The target was a DUF192 domain-containing protein from an Anaerolineaceae bacterium. Its binding site lay mostly on loops, with some helix at the edges, and exposed many aromatic and other hydrophobic side chains.

Target sequence: MKTIQLRKSSPPRTLLNLKVCDTFFNRFRGLMLTKELAPDGGIMLVGDAESKVNASIHTMFMRYDITVLWLDKDRVLVDKVLAKKWKLYYAPQAPAQYILEMHPDRFDDFAIGDKFEIL

Starting design, a helical minibinder of 71 residues: SLKEELFKMAEEISDAVKSGEAGTPEAKKVPAKFKDTFEELVDAGELSDEEITALFVKFDKVRKILVEANQ

Here is the predicted structure of the unmutated complex.
Amino acid sequence: MKTIQLRKSSPPRTLLNLKVCDTFFNRFRGLMLTKELAPDGGIMLVGDAESKVNASIHTMFMRYDITVLWLDKDRVLVDKVLAKKWKLYYAPQAPAQYILEMHPDRFDDFAIGDKFEIL
Amino acid sequence: SLKEELFKMAEEISDAVKSGEAGTPEAKKVPAKFKDTFEELVDAGELSDEEITALFVKFDKVRKILVEANQ
Repeated sequence: MKTIQLRKSSPPRTLLNLKVCDTFFNRFRGLMLTKELAPDGGIMLVGDAESKVNASIHTMFMRYDITVLWLDKDRVLVDKVLAKKWKLYYAPQAPAQYILEMHPDRFDDFAIGDKFEIL
Repeated sequence: SLKEELFKMAEEISDAVKSGEAGTPEAKKVPAKFKDTFEELVDAGELSDEEITALFVKFDKVRKILVEANQ
């Protein structure tokens, strides 16, 4: 699984180190059953196109709560949630193509409209 | 067995969602018994990777149904 660096384009330029989950089965195994998450770590799920359904997630089998960021095709934040573990679904309010899952303490670091760049 | 009970509960959750009888726009809750049983079996090493994957795939389908029903 490849690790990339993703950075918010505007100050504060928060840096994230994310594992890219681009296979169908790696998406299922993402953060499931993992014991800990680094403060700047997490995963990025990449969809084929913008979608509400395909960008949705469940948190079944999770050991902790997570921050979820939904980005559109231009990597602009369109929705976010502090997702509780063991829930059947969370879906974005607008179509998204990138799903970032990260440490729950990160939730307040980002606002709708924030743009991200891959380094 | 506890494993058989786990998979029976997973089917019951799936069937309830497919039938629409859960009925609510916010059917995001999982029965505590299912979660507790799963965690006990995992912590005891009683679930294979294949069994865990089967459960994940089942709940991925449940997710899609719920999202589509609540658009």

The binder's second helix lay against target L33, M60, F61 and W86, while its third ran from target F28 past H58 to V53, L88 and Y89. All structures and rankings here came from computation, and none was checked by experiment. Each mutant was compared with the parent sequence, meaning the best design up to that point. Substituted positions always belong to the binder.

## Mutant 1: positions 39 and 60

The substitutions were E to L at position 39 and D to N at position 60. E39 had hydrogen-bonded to target W86, and D60 had rested against target F28.

The mutant ranked level with the parent sequence, which was kept. L39 packed against target W86, and N60 grazed target H58. Neither the hydrogen bond nor the two negative charges appeared essential.

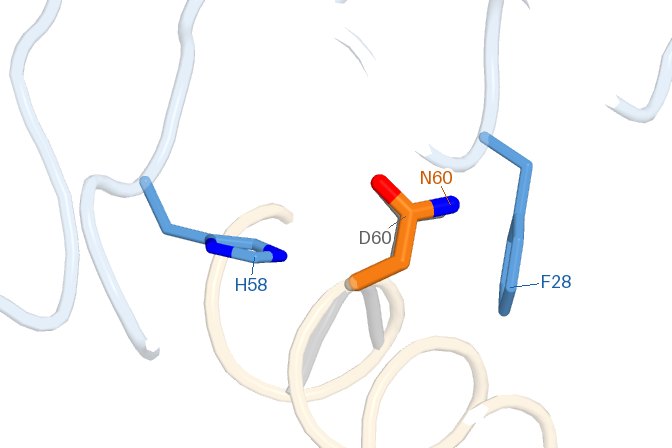
D to N at position 60 near target F28 and H58, with the old side chain gray, the new one orange and target residues blue. Throughout, dashed lines are the polar contacts of just the one model drawn; the discussion ignores those that don't recur across predictions.

## Mutant 2: positions 35 and 55

Next came K to L at position 35 and L to V at position 55, whose original side chains lay against target W86 and F61, respectively.

This pair ranked far lower, and no reliable binding arrangement emerged. Leucine lacks lysine's reach and charge, and valine is shorter than leucine and less suited to a helix, so either might have been responsible.

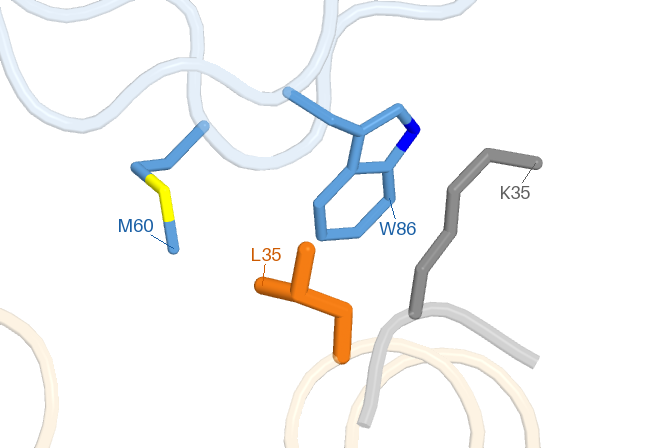
K to L at position 35, with target M60 and W86.

## Mutant 3: positions 31 and 57

This mutant combined P to V at position 31 with V to A at position 57. P31 had no consistent target contact, while V57 met target F28.

It ranked higher and became the parent sequence. V31 brushed target M60 and W86, and A57 met target F24. Binder N70 gained a hydrogen bond to target Y89, although binder K28 and V30 lost some contacts. Removing a proline and adding an alanine may have steadied both helices, but their contributions could not be separated.

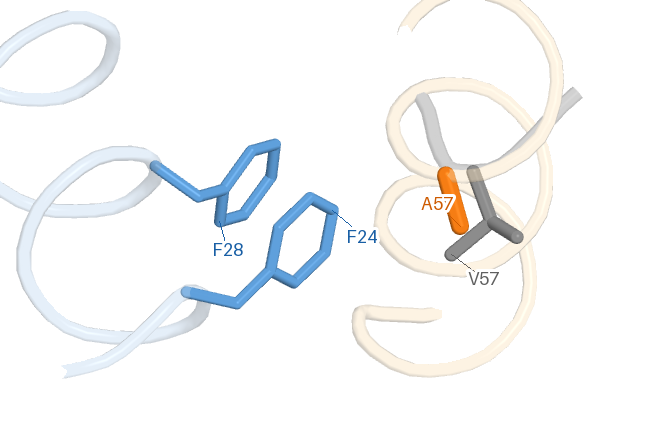
V to A at position 57, with target F24 and F28.

## Mutant 4: positions 35 and 67

Here K to N at position 35 accompanied V to I at position 67. K35 had lain along target W86, and V67 among target V53, S56, Y89 and A91.

The ranking fell far lower, with no dependable model of the complex. Asparagine may have been too short to cover the tryptophan, or isoleucine too large for an enclosed spot.

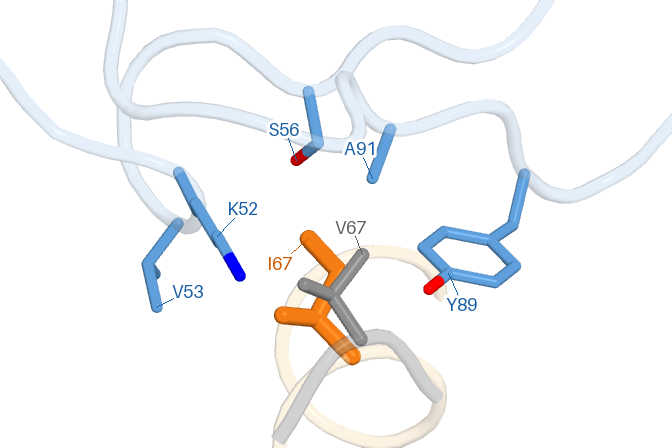
V to I at position 67, with target V53, S56, Y89 and A91.

## Mutant 5: positions 17 and 38

Two side chains grew, with V to L at position 17 and F to W at position 38. V17 had skimmed target L88, and F38 had packed against target F61 and W86.

The result ranked far lower. L17 pressed on target L88 and W38 added target F28 to its neighbours, but binder L55 lost target F61. The extra bulk may have disturbed the existing fit.

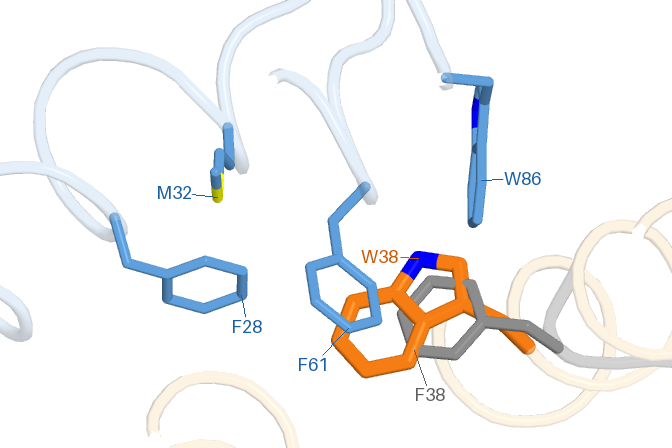
F to W at position 38, with target F28, F61 and W86.

## Mutant 6: positions 38 and 53

The substitutions were F to I at position 38, which faced target F61 and W86, and T to S at position 53, which touched target F24.

Again the mutant ranked far lower. I38 kept both neighbours, while S53 only grazed target F25. A branched side chain may have fitted the target's rings less well than a flat one, though the lost threonine contact could also have mattered.

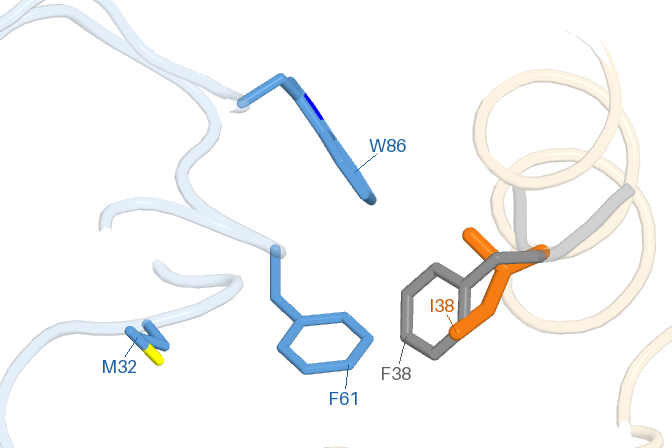
F to I at position 38, with target F61 and W86.

## Mutant 7: positions 34 and 38

F to E at position 34 was paired with F to Y at position 38. Both phenylalanines had contacted target F61 and W86, and F34 also reached target M60.

The ranking was essentially unchanged, and the parent sequence stayed. Both new residues still met target F61 and W86, and binder F56 gained a backbone hydrogen bond with target H58. Tyrosine preserved a six-membered ring at 38, which may explain its tolerance. Position 34 evidently did not require a ring in this combination.

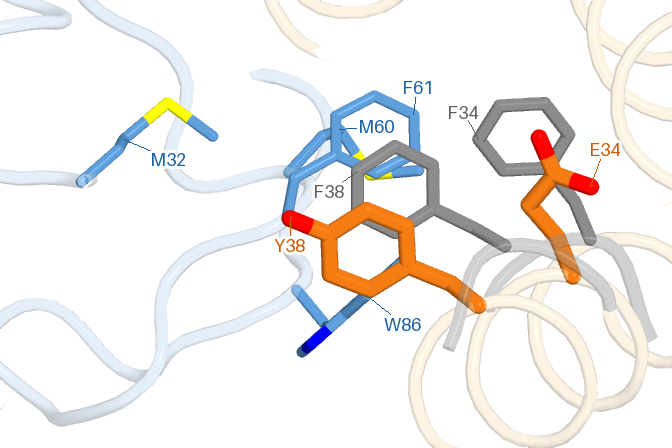
F to E at position 34 and F to Y at position 38, with target M60, F61 and W86.

## Mutant 8: positions 60 and 71

This mutant carried D to M at position 60 and Q to N at position 71. D60 had lightly touched target F24 and H58, and Q71 target K52 and V53.

It ranked far lower. The binder shifted, leaving M60 brushing target M60 and L88 and N71 without a stable partner. Binder F34 and L55 both lost target F61, which may have outweighed a new salt bridge between binder D43 and target R63.

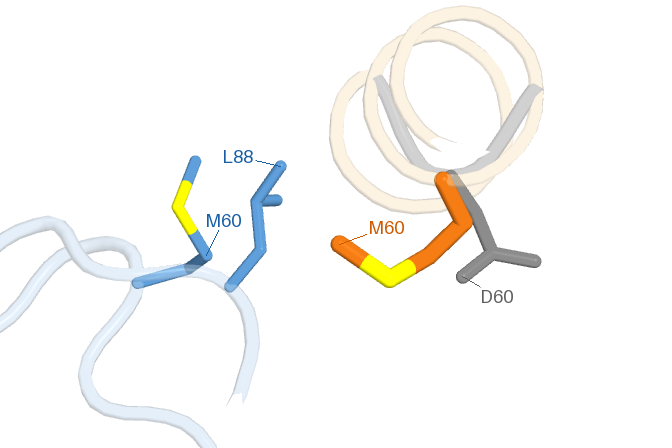
D to M at position 60, with target M60 and L88 and the old binder overlaid on the new pose.

## Mutant 9: positions 68 and 71

Near the C terminus came E to A at position 68 and Q to W at position 71. E68 had leaned on target V53, while Q71 skimmed target K52 and V53.

These substitutions ranked far lower. A68 made no lasting contact, W71 lay against target K52, and binder V67 lost target S56. The helix end probably sat less snugly around target V53.

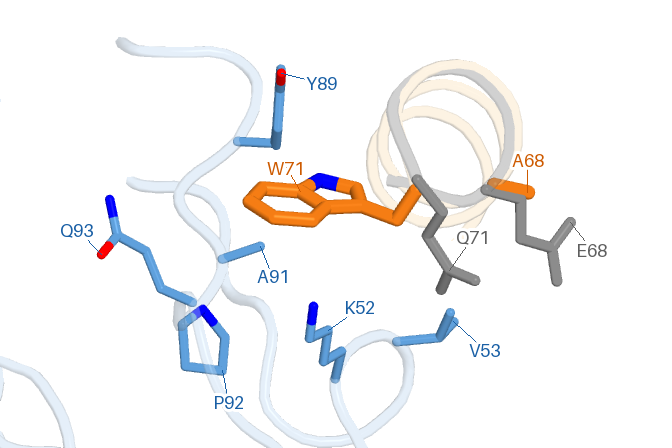
E to A at position 68 and Q to W at position 71, with target K52, V53 and Y89.

## Mutant 10: positions 13 and 35

I to F at position 13 was combined with K to P at position 35. The old residues touched target L88 and W86, respectively.

The pair ranked far lower. Both new residues kept those partners, but binder F34 lost target M60. Proline lacks the backbone NH that a helix uses for hydrogen bonding and may have distorted the second helix, although crowding by F13 was also possible.

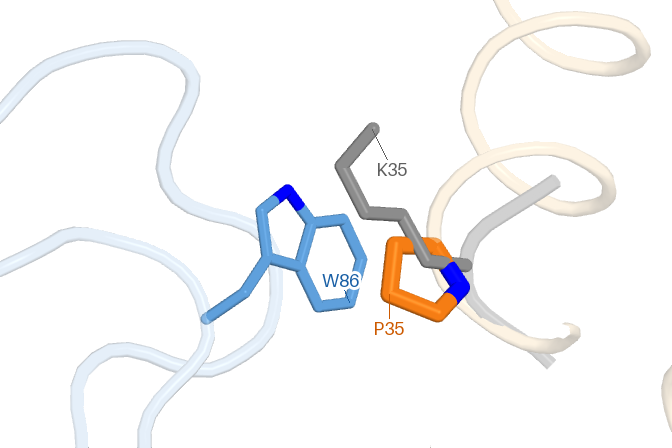
K to P at position 35, with target W86.

## Mutant 11: positions 42 and 67

Two valines were replaced, by V to Y at position 42 and V to A at position 67. V42 had no regular target contact, whereas V67 met target V53, S56, Y89 and A91.

This mutant ranked higher, and both substitutions entered the parent sequence. Y42 reached target L33, and A67 retained only target V53. Binder F38 also gained target L33, and binder F56 moved from target F24 to R29 and M32. Tyrosine may have covered exposed hydrophobic surface while alanine let the helix settle, but neither was tested alone.

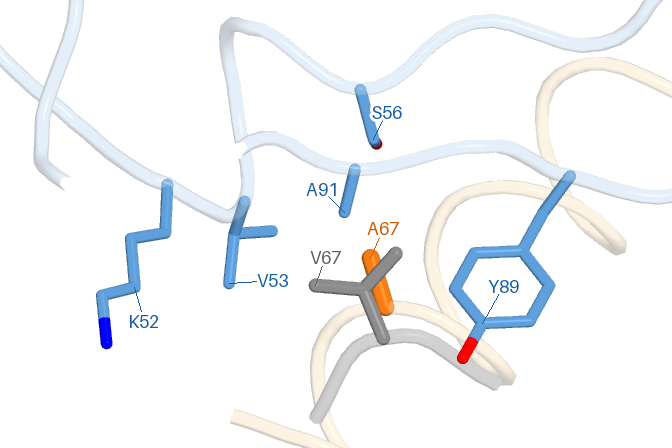
V to A at position 67, with target V53, S56, Y89 and A91.

## Mutant 12: positions 56 and 60

The substitutions were F to M at position 56 and D to N at position 60. F56 had sat among target F28, R29, M32, L33 and F61, with D60 against target F28.

The mutant ranked about equally and was not adopted. Both new residues preserved all those contacts. Flexible, hydrophobic methionine could apparently fill the same space as the ring, and asparagine closely matches aspartate in shape.

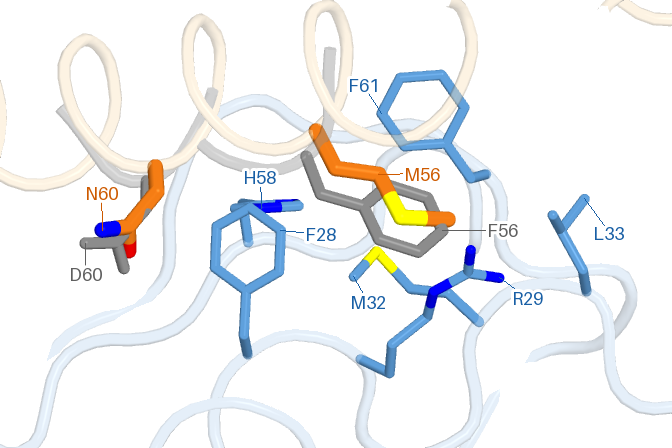
F to M at position 56 and D to N at position 60, with target F28, R29, M32, L33 and F61.

## Mutant 13: positions 13 and 53

Rings were introduced by I to W at position 13 and T to Y at position 53. I13 had contacted target L88, and T53 had just reached target F25.

The design ranked far lower. W13 added target M60, and Y53 met target F24 and F28. However, binder F56 lost target R29 and L33, and binder F59 lost target H58, suggesting that bulk at the edges displaced the central residues.

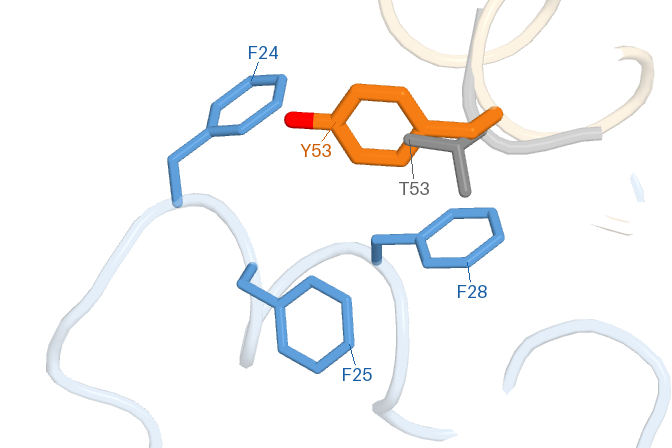
T to Y at position 53, with target F24, F25 and F28.

## Mutant 14: positions 22 and 68

A to H at position 22 came with E to I at position 68. A22, in a loop, had grazed target L88, and E68 had rested on target V53.

The ranking held steady, so the parent sequence remained. Both contacts persisted, suggesting that position 68 offered target V53 a carbon surface and did not need its charge.

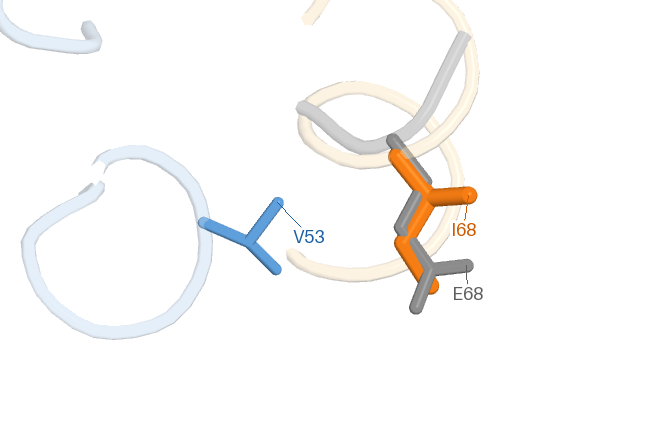
E to I at position 68, with target V53.

## Mutant 15: positions 39 and 57

This mutant had E to H at position 39, previously in light contact with target W86, and A to R at position 57, previously against target F28.

It ranked alongside the parent sequence without replacing it. H39 packed against target W86, while R57 found no consistent partner and probably faced solvent. Both positions seemed peripheral.

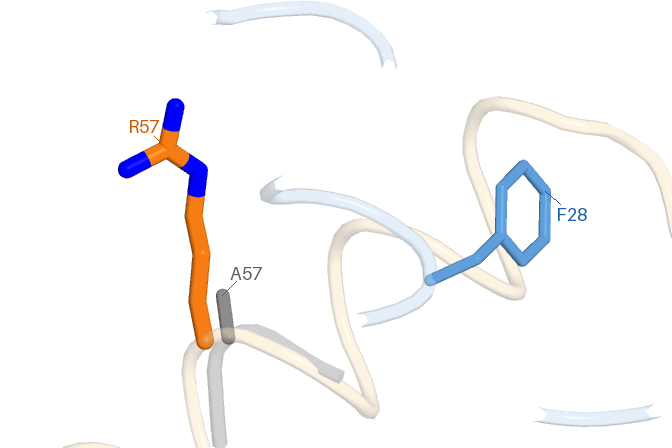
A to R at position 57, with target F28.

## Mutant 16: positions 35 and 60

The substitutions were K to Y at position 35 and D to V at position 60, where the old residues met target W86 and F28, respectively.

The mutant ranked far lower, and its placement on the target could not be predicted reliably. Every replacement of K35 had fared badly, as had methionine at 60, so both substitutions were suspect.

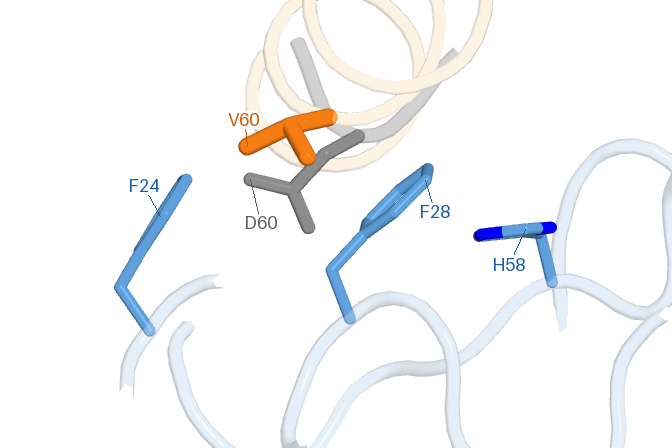
D to V at position 60, with target F24, F28 and H58.

## Mutant 17: positions 66 and 67

Charges were introduced by L to R at position 66 and A to D at position 67. L66 had covered target L88 and Y89, and A67 had touched target V53.

The pair ranked lower. R66 kept only target Y89, while D67 hydrogen-bonded to target S56 and Y89. Binder R63 lost its hydrogen bond to the backbone of target V53. The new bonds may not have repaid that loss and the cost of partly burying charge.

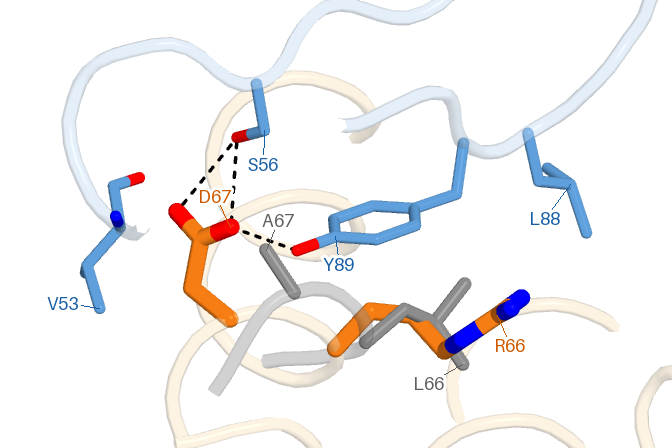
L to R at position 66 and A to D at position 67, with target V53, S56, L88 and Y89.

## Mutant 18: positions 59 and 60

F to Y at position 59 accompanied D to A at position 60. F59 had nestled among target H58, M60, F61 and L88, and D60 lay against target F28.

The outcome was a far lower ranking. A60 kept its contact, but Y59 lost target H58 and F61, and binder N70 lost its hydrogen bond to target Y89. The hydroxyl may have suited this largely hydrophobic pocket poorly, though losing aspartate could also have contributed.

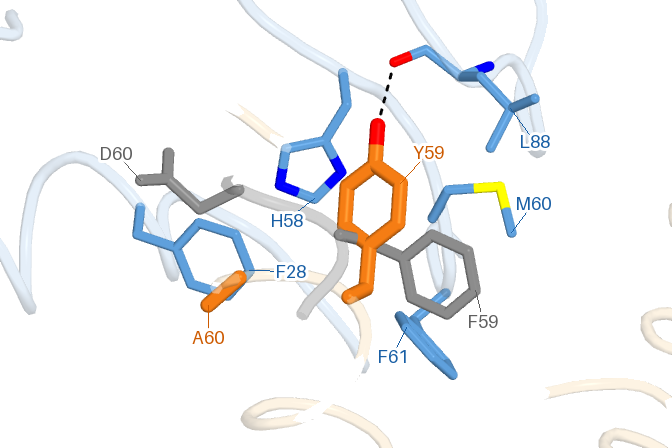
F to Y at position 59 and D to A at position 60, with target F28, H58, M60, F61 and L88.

## Mutant 19: positions 52 and 71

I to Y at position 52 was paired with Q to Y at position 71. I52 had brushed target R29 and L33, and Q71 had rested on target V53.

This mutant ranked lower. Y52 met target F28 and Y71 target K52, while binder F56 lost target R29 and L33 and binder D60 lost target F28. The rings may have nudged the third helix out of place.

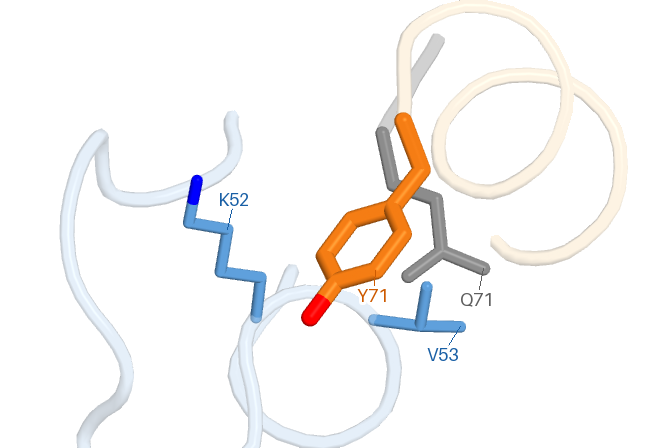
Q to Y at position 71, with target K52 and V53.

## What the predictions favored

The best design was mutant 11, which ranked higher than the start and had a confidently predicted interface. It carried P to V at position 31, V to Y at position 42, V to A at position 57 and V to A at position 67.

Final sequence: SLKEELFKMAEEISDAVKSGEAGTPEAKKVVAKFKDTFEELYDAGELSDEEITALFAKFDKVRKILAEANQ

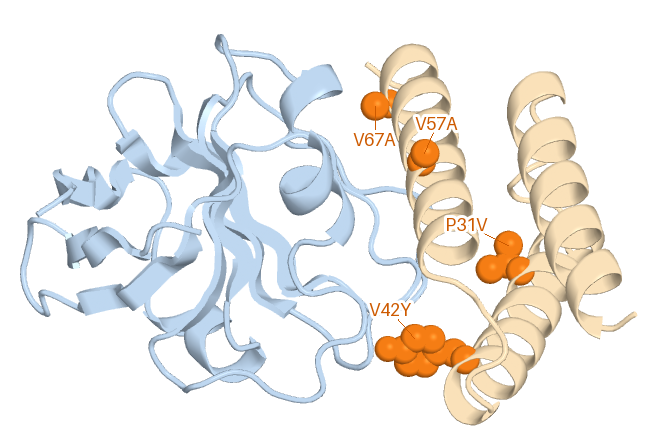
The final complex, with the target pale blue, the binder pale orange and side chains that differ from the start as orange spheres.

The predictions favored a hydrophobic centre, with binder F34, F38, L55, F56 and F59 around target F61, Y42 on target L33, and L66 on target L88 and Y89. Position 38 accepted phenylalanine or tyrosine, and 56 phenylalanine or methionine, while 59 did best as phenylalanine. Position 34 tolerated glutamate alongside Y38. Binder R63 and N70, never substituted, supplied hydrogen bonds to the target's V53 backbone, S56 and Y89.

Around that centre, the favored choices were lysine at 35, aspartate or asparagine at 60, small alanine at 67, glutamate or isoleucine at 68, and glutamine at 71. Positions 22, 39 and 57 were more permissive. Since substitutions always came in pairs, each preference remained an inference. The predictions argued against large rings at 13, 52, 53 and 71, hydrophobic replacements at 60, charges at 66 and 67, and new contacts made at the expense of the central packing.